# Shaping a nanobody against a streptococcal leucine-rich repeat protein

The target is a leucine-rich repeat protein from Streptococcus anginosus, possibly a single domain of it. The site spans neighboring strands and their adjoining loops.

Target sequence: MPNIEVLGIGFTKIKDIRPLAQLKNLESLNLDYNEISDISALSNLSNLQAVSLEHNQLQDVSALAQKAHLTRLFLSNNPNLDINSLKTLALAELTVNESNIQNLNFLKNNPALTSITMSGNRLTSLAGIEAAKNLTSFTAA

Starting nanobody (VHH): QLQLVESGGGLVQAGGSMRLSCAASRNIDIYIMGWHRQAPGKQRELVAKIGKVFTKYADSVKGRFTISRDNTKNTVYLQMNSLKVEDTAVYYCAAERYSGDRAYWGQGTQVTVSS

The predicted pose of the binder on its target:
């Protein structure tokens, strides 16, 4: 199992993902539909290219910071998500529907973003969108 | 258990197009879905795989085939363009939870490309 590059585990009651810290070769990870809140185990998984953690209990996602290869991220349906903890180098595509996001301040911390889907949030203004210099697609319904 | 049913196969002339479908009996969000094929006298080989967060193609089909998925219909598609006689095979839909997992397989659908 230590050389696994692609892993999907979902529709469980899993809260503890500390064992995943051993899977250094992970490139693609889908952990949708679990009960995960602490993702610090992902901090040293430097090969991650795409991650989905939708329908979980996430708050702090700073473990996804500084990943040179992480370009696609799905975080929808995390009602307590602190999106401002997301500070990435290479993230191009973000989907973060239904997560109670109130403003676009996080855009300045994620300079590579080209596509954002964030429907079902709490935006009242597009203030801050000017920080997304590379944005070519924006959806917020 | 996850059940997979392929459809859309048949006879087509070289240079033509065909679309295969694979209907799953339950939600496919966490699965790695794929198409494999087996020509007469050959081993089954990967054609394409798609997960929520990645897509992979065999070198022999890149630029000609497109795999896609519709999670709301629990369905995976293989659009095959610029078909060659070498693409003649039984095409199987497969599902696995992770690379190397025990796969669920469909019964297969025949694709025959005539010159």
């Amino acid at each position: 199992m230590p050389n696994i590059e692609v892993l999907g585990i979902g529709f469980t009651k899993i809260k503890d993902i500390r064992p995943l810290a051993q899977l250094k070769n992970l490139e693609s990870l889908n952990l949708d539909y679990n009960e995960i809140s602490d993702i610090s185990a992902l901090s040293n998984l430097s090969n991650l290219q795409a991650v989905s953690l939708e329908h979980n209990q996430l708050q702090d996602v700073s473990a996804l910071a500084q990943k040179a290869h992480l370009t696609r991220l799905f975080l929808s349906n995390n009602p307590n998500l602190d999106i401002n903890s997301l500070k990435t180098l290479a993230l191009a595509e973000l989907t973060v529907n239904e997560s109670n996001i109130q403003n676009l301040n996080f855009l300045k911390n994620n300079p590579a973003l080209t596509s954002i889907t964030m429907s079902g949030n709490r935006l009242t203004s597009l203030a801050g969108i000017e920080a997304a210099k590379n944005l070519t697609s924006f959806t917020a319904a | 258990q996850l059940q997979l049913v392929e459809s859309g196969g048949g006879l087509v002339q070289a240079g033509g197009s065909m679309r295969l479908s694979c209907a799953a009996s339950r939600n496919i969000d966490i699965y790695i879905m794929g198409w494999h094929r087996q020509a007469p006298g050959k081993q089954r080989e990967l054609v394409a795989k798609i997960g929520k967060v990645f897509t992979k193609y065999a070198d022999s089909v890149k630029g000609r085939f497109t795999i896609s998925r519709d999670n709301t219909k629990n369905t995976v598609y293989l659009q095959m363009n610029s078909l060659k006689v070498e693409d003649t095979a039984v095409y199987y839909c497969a599902a696995e939870r992770y690379s190397g997992d025990r796969a669920y397989w469909g019964q297969g659908t025949q694709v025959t490309v005539s010159s």

Numbering runs sequentially along each chain, not by an antibody scheme. Initially, the binder contacts the target through Ile30 in CDR1 and Lys52, Val53 and Phe54 in CDR2. All structures and binding effects here are computed predictions, not measurements. Each step makes a substitution in the current lead, the best design so far, which changes only where stated.

## Step 1: Ile32Asn

Binder Ile32, in CDR1, has no stable contact with the target. What does asparagine do here?

Result: A predicted gain, and this becomes the current lead. Asn32 makes no lasting contact either, but the pose shifts: the binder's Lys52 backbone hydrogen-bonds to target Arg72, Val53 meets target Val51, and Arg97 meets target Phe11. The benefit therefore seems indirect.

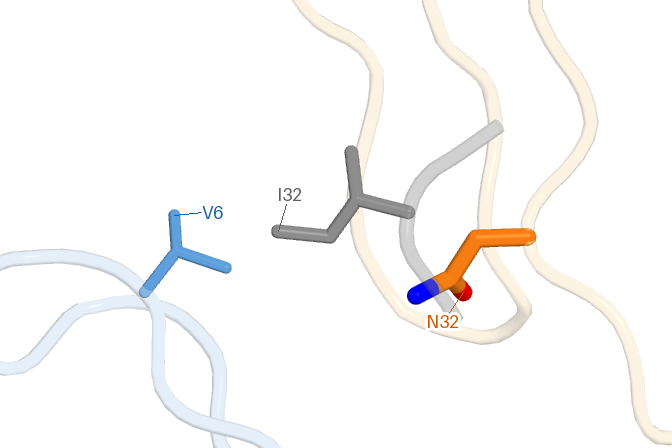
Ile32Asn with target Val6, showing the old side chain in gray, the new in orange and the target in blue. Throughout, dashed lines are the polar contacts of just the one model drawn; the discussion ignores those that don't recur across predictions.

## Step 2: Ile30Leu

Binder Ile30 rests against the target's loop aromatics Phe11 and Tyr33. How does its isomer leucine compare?

Result: Predicted affinity is lower. Leucine touches the same rings, so the contacts alone do not explain the drop.

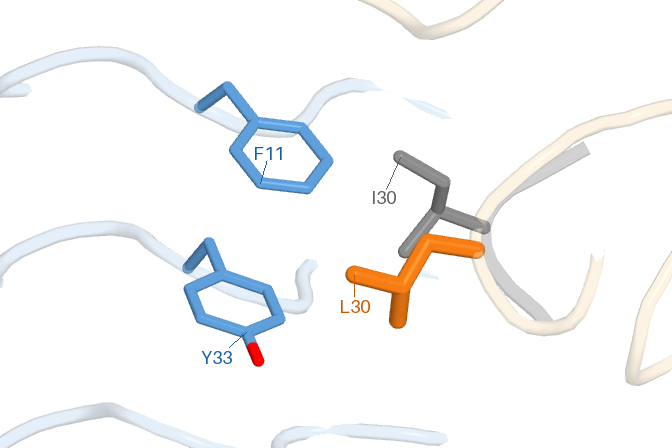
Ile30Leu with target Phe11 and Tyr33.

## Step 3: Lys52Asp

Binder Lys52 forms salt bridges with target Asp32 and Glu54, hydrogen-bonds to Ser52, lies against Phe74 and bonds to Arg72 through its backbone. What follows from reversing its charge?

Result: A large predicted loss. The binder can no longer be placed reliably, probably because aspartate is repelled by the acidic pair that lysine complements.

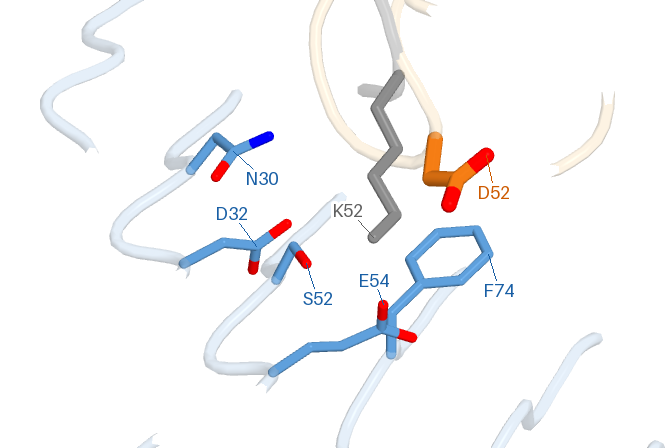
Lys52Asp with target Asn30, Asp32, Ser52, Glu54 and Phe74.

## Step 4: Ile30Val

What happens when binder Ile30, against target Phe11 and Tyr33, is shortened to valine?

Result: Predicted affinity is about the same, and the current lead keeps isoleucine. Valine reaches both rings, perhaps helped by sharing isoleucine's branch at the beta carbon.

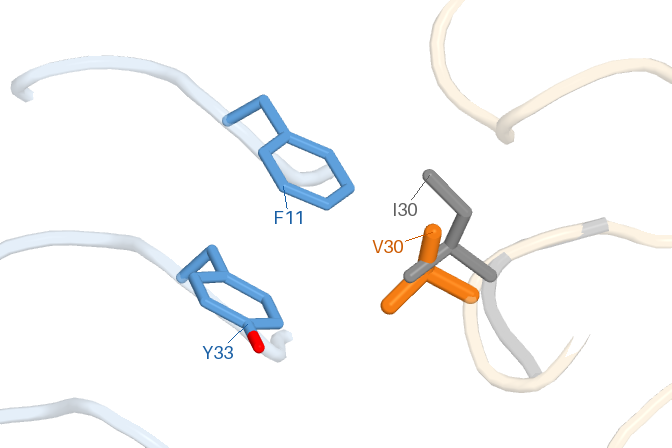
Ile30Val with target Phe11 and Tyr33.

## Step 5: Ser99Asp

In CDR3, binder Ser99 only grazes target Gly8. How does aspartate fare?

Result: The variant is expected to be a stronger binder and becomes the current lead. Asp99 settles against target Ile9, and binder Tyr98 gains a hydrogen bond to the backbone of target Asp32. No salt bridge appears, so aspartate may work by positioning the loop.

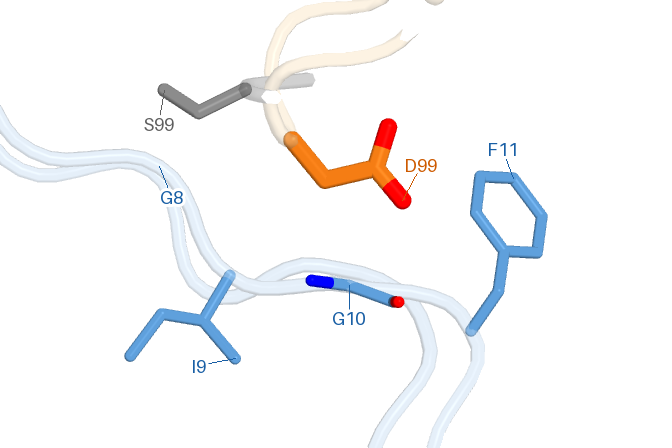
Ser99Asp with target Gly8, Ile9, Gly10 and Phe11.

## Step 6: Arg102Glu

Binder Arg102, in CDR3, makes no consistent target contact. What is the effect of glutamate?

Result: It is far inferior by the score. Glu102 also stays off the target, while binder Asp99 loses target Ile9. The charge reversal may disturb CDR3, possibly by repelling Asp99.

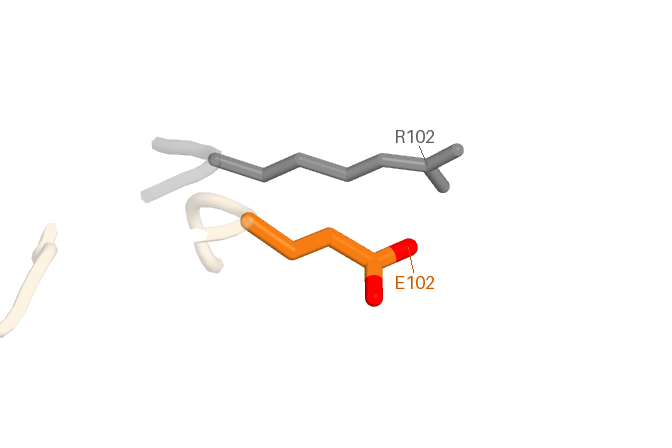
Arg102Glu, with no target residue near enough to draw.

## Step 7: Asp99Trp

Binder Asp99 lies against the hydrophobic target Ile9. What does tryptophan do in its place?

Result: Predicted affinity is much lower. Trp99 finds no stable contact, binder Tyr98 loses its bond to the target Asp32 backbone, and binder Lys52 leaves target Ser52. The bulky ring probably does not fit this loop arrangement.

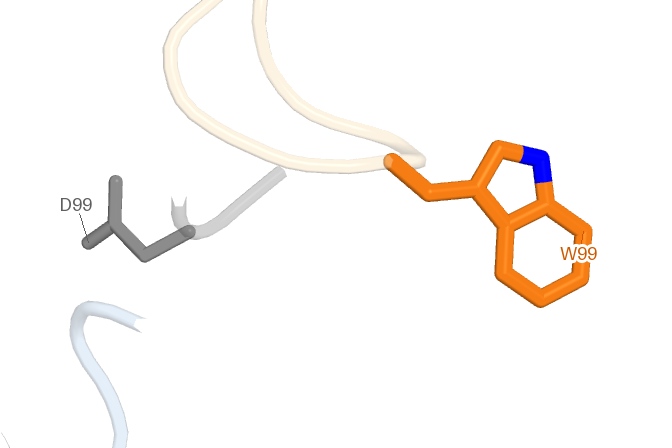
Asp99Trp, with the old binder overlaid on the new pose and no target residue near enough to draw.

## Step 8: Ile30Leu

With Asp99 in place, binder Ile30 touches only target Phe11. How does leucine fare in this setting?

Result: The predicted loss is large. Leu30 keeps Phe11, but binder Asp99 parts from target Ile9, suggesting that side-chain shape in CDR1 affects how CDR3 sits.

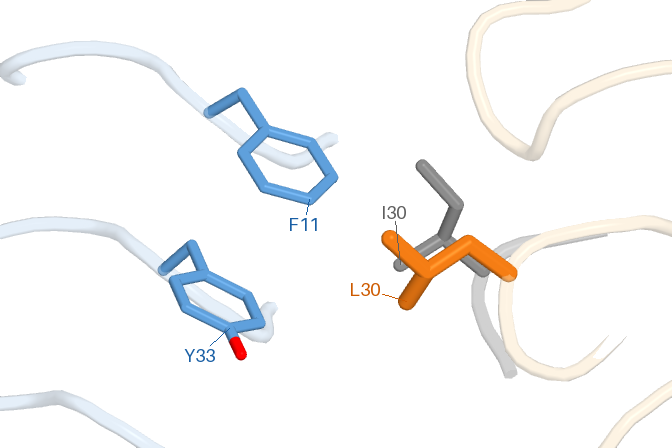
Ile30Leu beside target Phe11 and Tyr33.

## Step 9: Ile30Val

In the same setting, what if valine replaces binder Ile30 against target Phe11?

Result: This variant is expected to be a weaker binder. Val30 adds target Tyr33, binder Asp99 trades target Ile9 for hydrogen bonds to the Gly8 backbone, and binder Tyr98 gains Ile9 but loses its bond to target Asp32. This rearrangement may be why a previously neutral substitution now carries a cost.

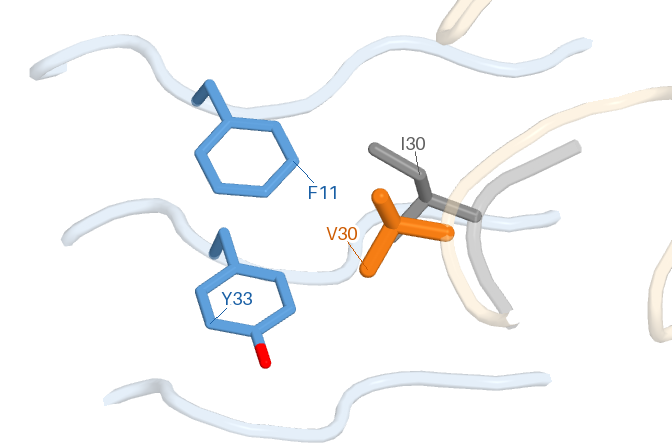
Ile30Val beside target Phe11 and Tyr33.

## Step 10: Asn32Thr

Binder Asn32 has no regular partner on the target. How does threonine, another small polar residue, compare?

Result: A predicted loss. Thr32 has no partner either, but binder Tyr98 moves onto target Ile9, losing Asn30 and its bond to Asp32, while binder Asp99 swaps Ile9 for a bond to the target Gly8 backbone. Threonine and the original isoleucine are both beta-branched, which may suit this position poorly.

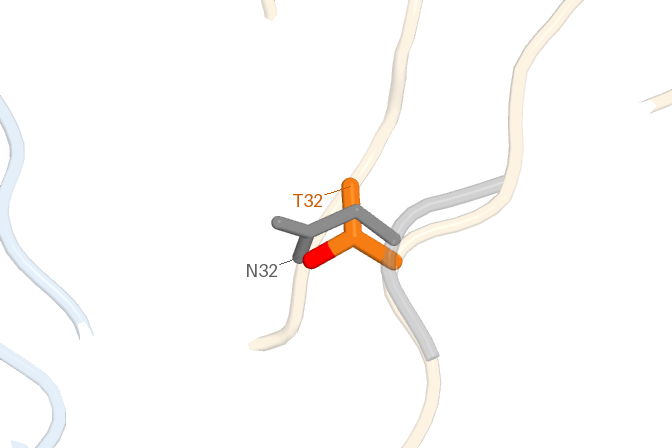
Asn32Thr, with no target residue near enough to draw.

## Step 11: Ile30Pro

Binder Ile30 leans on target Phe11. What comes of a rigid proline here?

Result: The design is expected to be a much weaker binder. Pro30 touches target Phe11 and Tyr33, and binder Tyr31, Arg97 and Tyr98 gain contacts. However, Tyr98 loses target Gly8 and Gly10, and binder Val53 loses target Val51. Proline's constrained backbone may push the binder into a poorer fit.

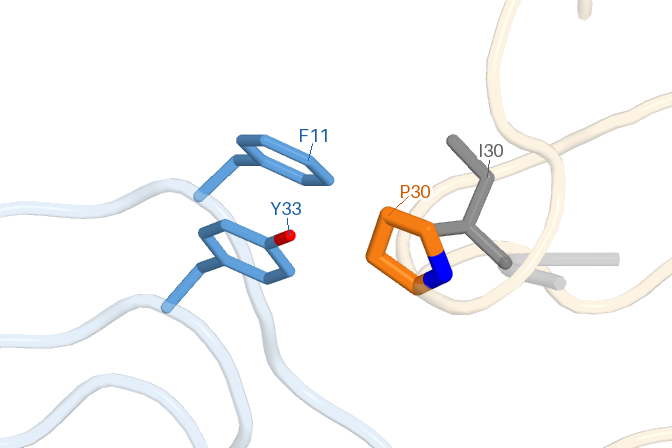
Ile30Pro with target Phe11 and Tyr33.

## Step 12: Tyr98Ser

Binder Tyr98, in CDR3, covers target Gly8, Gly10, Phe11, Asn30 and Asp32, and hydrogen-bonds to the Asp32 backbone. What happens with serine, which offers a hydroxyl on a smaller frame?

Result: Predicted affinity is far lower. Ser98 makes only a hydrogen bond to the target Gly10 backbone. Binder Asp99 moves from target Ile9 to Phe11, and binder Lys52 leaves target Ser52. Serine is probably too small to cover the surface the glycines leave open.

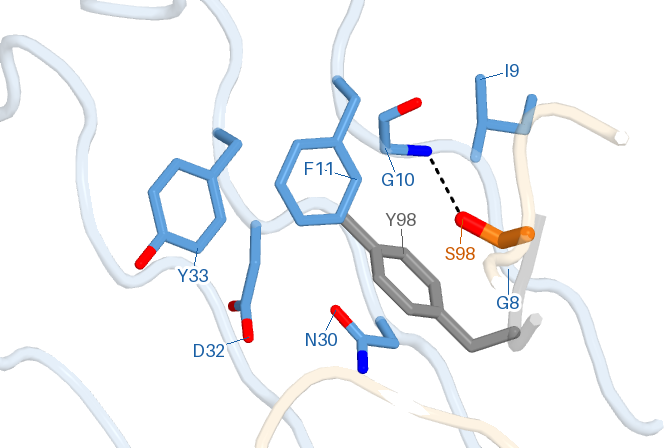
Tyr98Ser with target residues including Gly8, Gly10, Phe11, Asn30 and Asp32.

## Step 13: Phe54Ser

Binder Phe54 sits against target Val6, on a strand. What does exchanging this ring for serine do?

Result: The prediction is essentially unchanged, and Phe54 stays. Ser54 just brushes target Val6, Ser28 and Arg72, while binder Val53 gains target Leu29 and binder Lys52 loses target Ser52. The ring appears to contribute little.

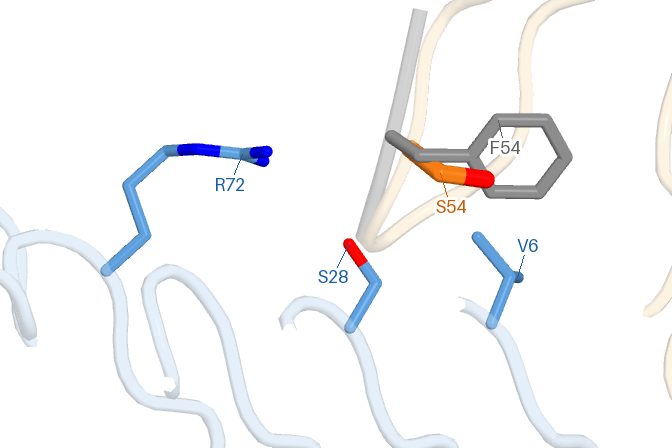
Phe54Ser with target Val6, Ser28 and Arg72.

## Step 14: Arg97Pro

Binder Arg97, in CDR3, lies along target Phe11. How does proline fare?

Result: It is far inferior by the score. Pro97 holds no target contact. Binder Tyr98 gains a hydrogen bond to target Asn30 but loses Gly8 and its bond to Asp32, and binder Lys52 loses target Ser52. Both the missing Phe11 contact and a distorted loop may contribute.

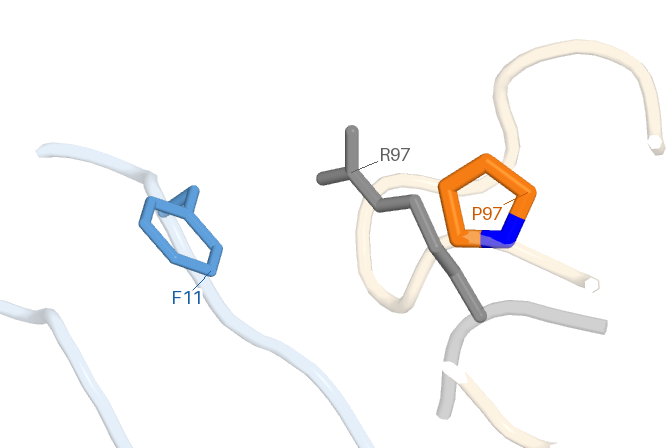
Arg97Pro with target Phe11.

## Step 15: Val53Asp

Binder Val53 nestles among target Ser28, Ala50, Val51 and Phe74, its backbone hydrogen-bonding to Ser28 and Arg72. What does aspartate do near that arginine?

Result: A large predicted loss, with no dependable pose. Burying a charge in this largely nonpolar patch probably costs more than the arginine could repay.

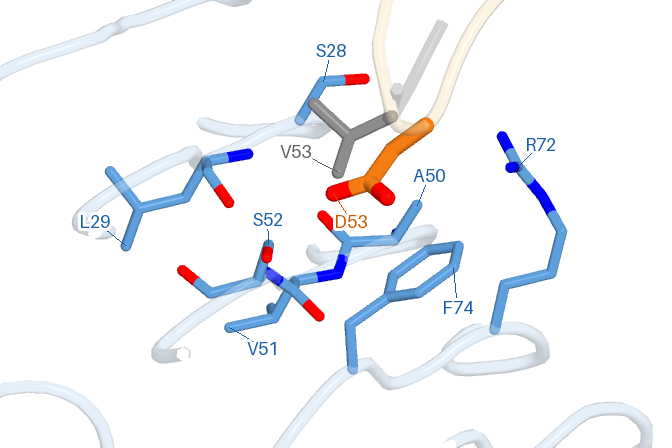
Val53Asp overlaid on the earlier pose, with target residues including Ser28, Ala50, Val51, Arg72 and Phe74.

## Step 16: Tyr98Phe

Binder Tyr98 spans target Gly8, Gly10, Phe11, Asn30 and Asp32, with a hydrogen bond to the Asp32 backbone. What follows from removing its hydroxyl?

Result: Predicted affinity is higher, making this the current lead. Phe98 keeps those neighbors and adds target Ile9, although the hydrogen bond goes and binder Lys52 loses target Ser52. Taken with the serine variant, this suggests that the ring matters more than the hydroxyl.

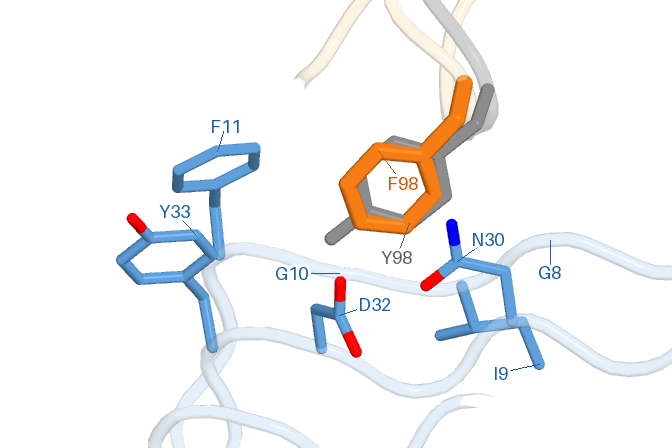
Tyr98Phe with target residues including Gly8, Ile9, Gly10, Phe11, Asn30 and Asp32.

## Step 17: Lys52Ile

Binder Lys52 pairs with target Asp32 and Glu54, rests on Phe74 and bonds to Arg72 through its backbone. How does hydrophobic isoleucine compare?

Result: A much weaker binder is expected, and its placement is uncertain. Since neutral and acidic replacements both fare badly, the salt bridges themselves probably matter.

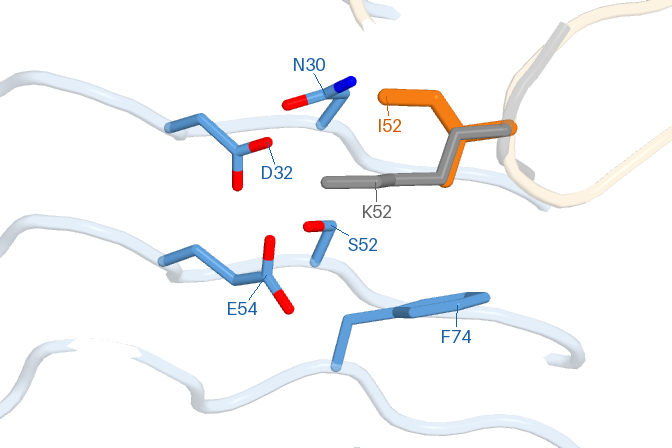
Lys52Ile overlaid on the earlier pose, with target Asn30, Asp32, Ser52, Glu54 and Phe74.

## Ile32Asn/Ser99Asp/Tyr98Phe

The best design overall carries Ile32Asn/Ser99Asp/Tyr98Phe. It is far superior to the start by the score, and its interface is predicted with confidence.

Final sequence: QLQLVESGGGLVQAGGSMRLSCAASRNIDIYNMGWHRQAPGKQRELVAKIGKVFTKYADSVKGRFTISRDNTKNTVYLQMNSLKVEDTAVYYCAAERFDGDRAYWGQGTQVTVSS

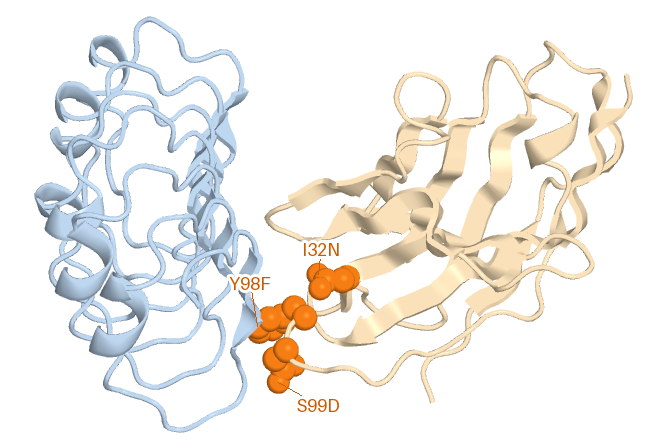
The final complex, with the target pale blue, the binder pale orange and the Ile32Asn/Ser99Asp/Tyr98Phe side chains as orange spheres.

## What this target wants

The predictions favor an interface carried by binder positions 52, 53 and 98: a lysine paired with target Asp32 and Glu54, a small hydrophobic residue against the strands, and an aromatic ring, preferably phenylalanine, over target Gly8 and Gly10.

In support, they favor binder Ile30 and Arg97 around target Phe11, and binder Asp99 against target Ile9. Binder Asn32 and Arg102 seem to help indirectly, whereas position 54 tolerates serine. Binder Asp29 remains near the like-charged target Glu54, a possible liability that no step tests.

In the binder, the predictions argue against removing the positive charge at 52, acids at 53 or 102, proline at 30 or 97, a small residue at 98 and tryptophan at 99. Even leucine or valine at 30, or threonine at 32, brings a predicted loss once Asp99 is present.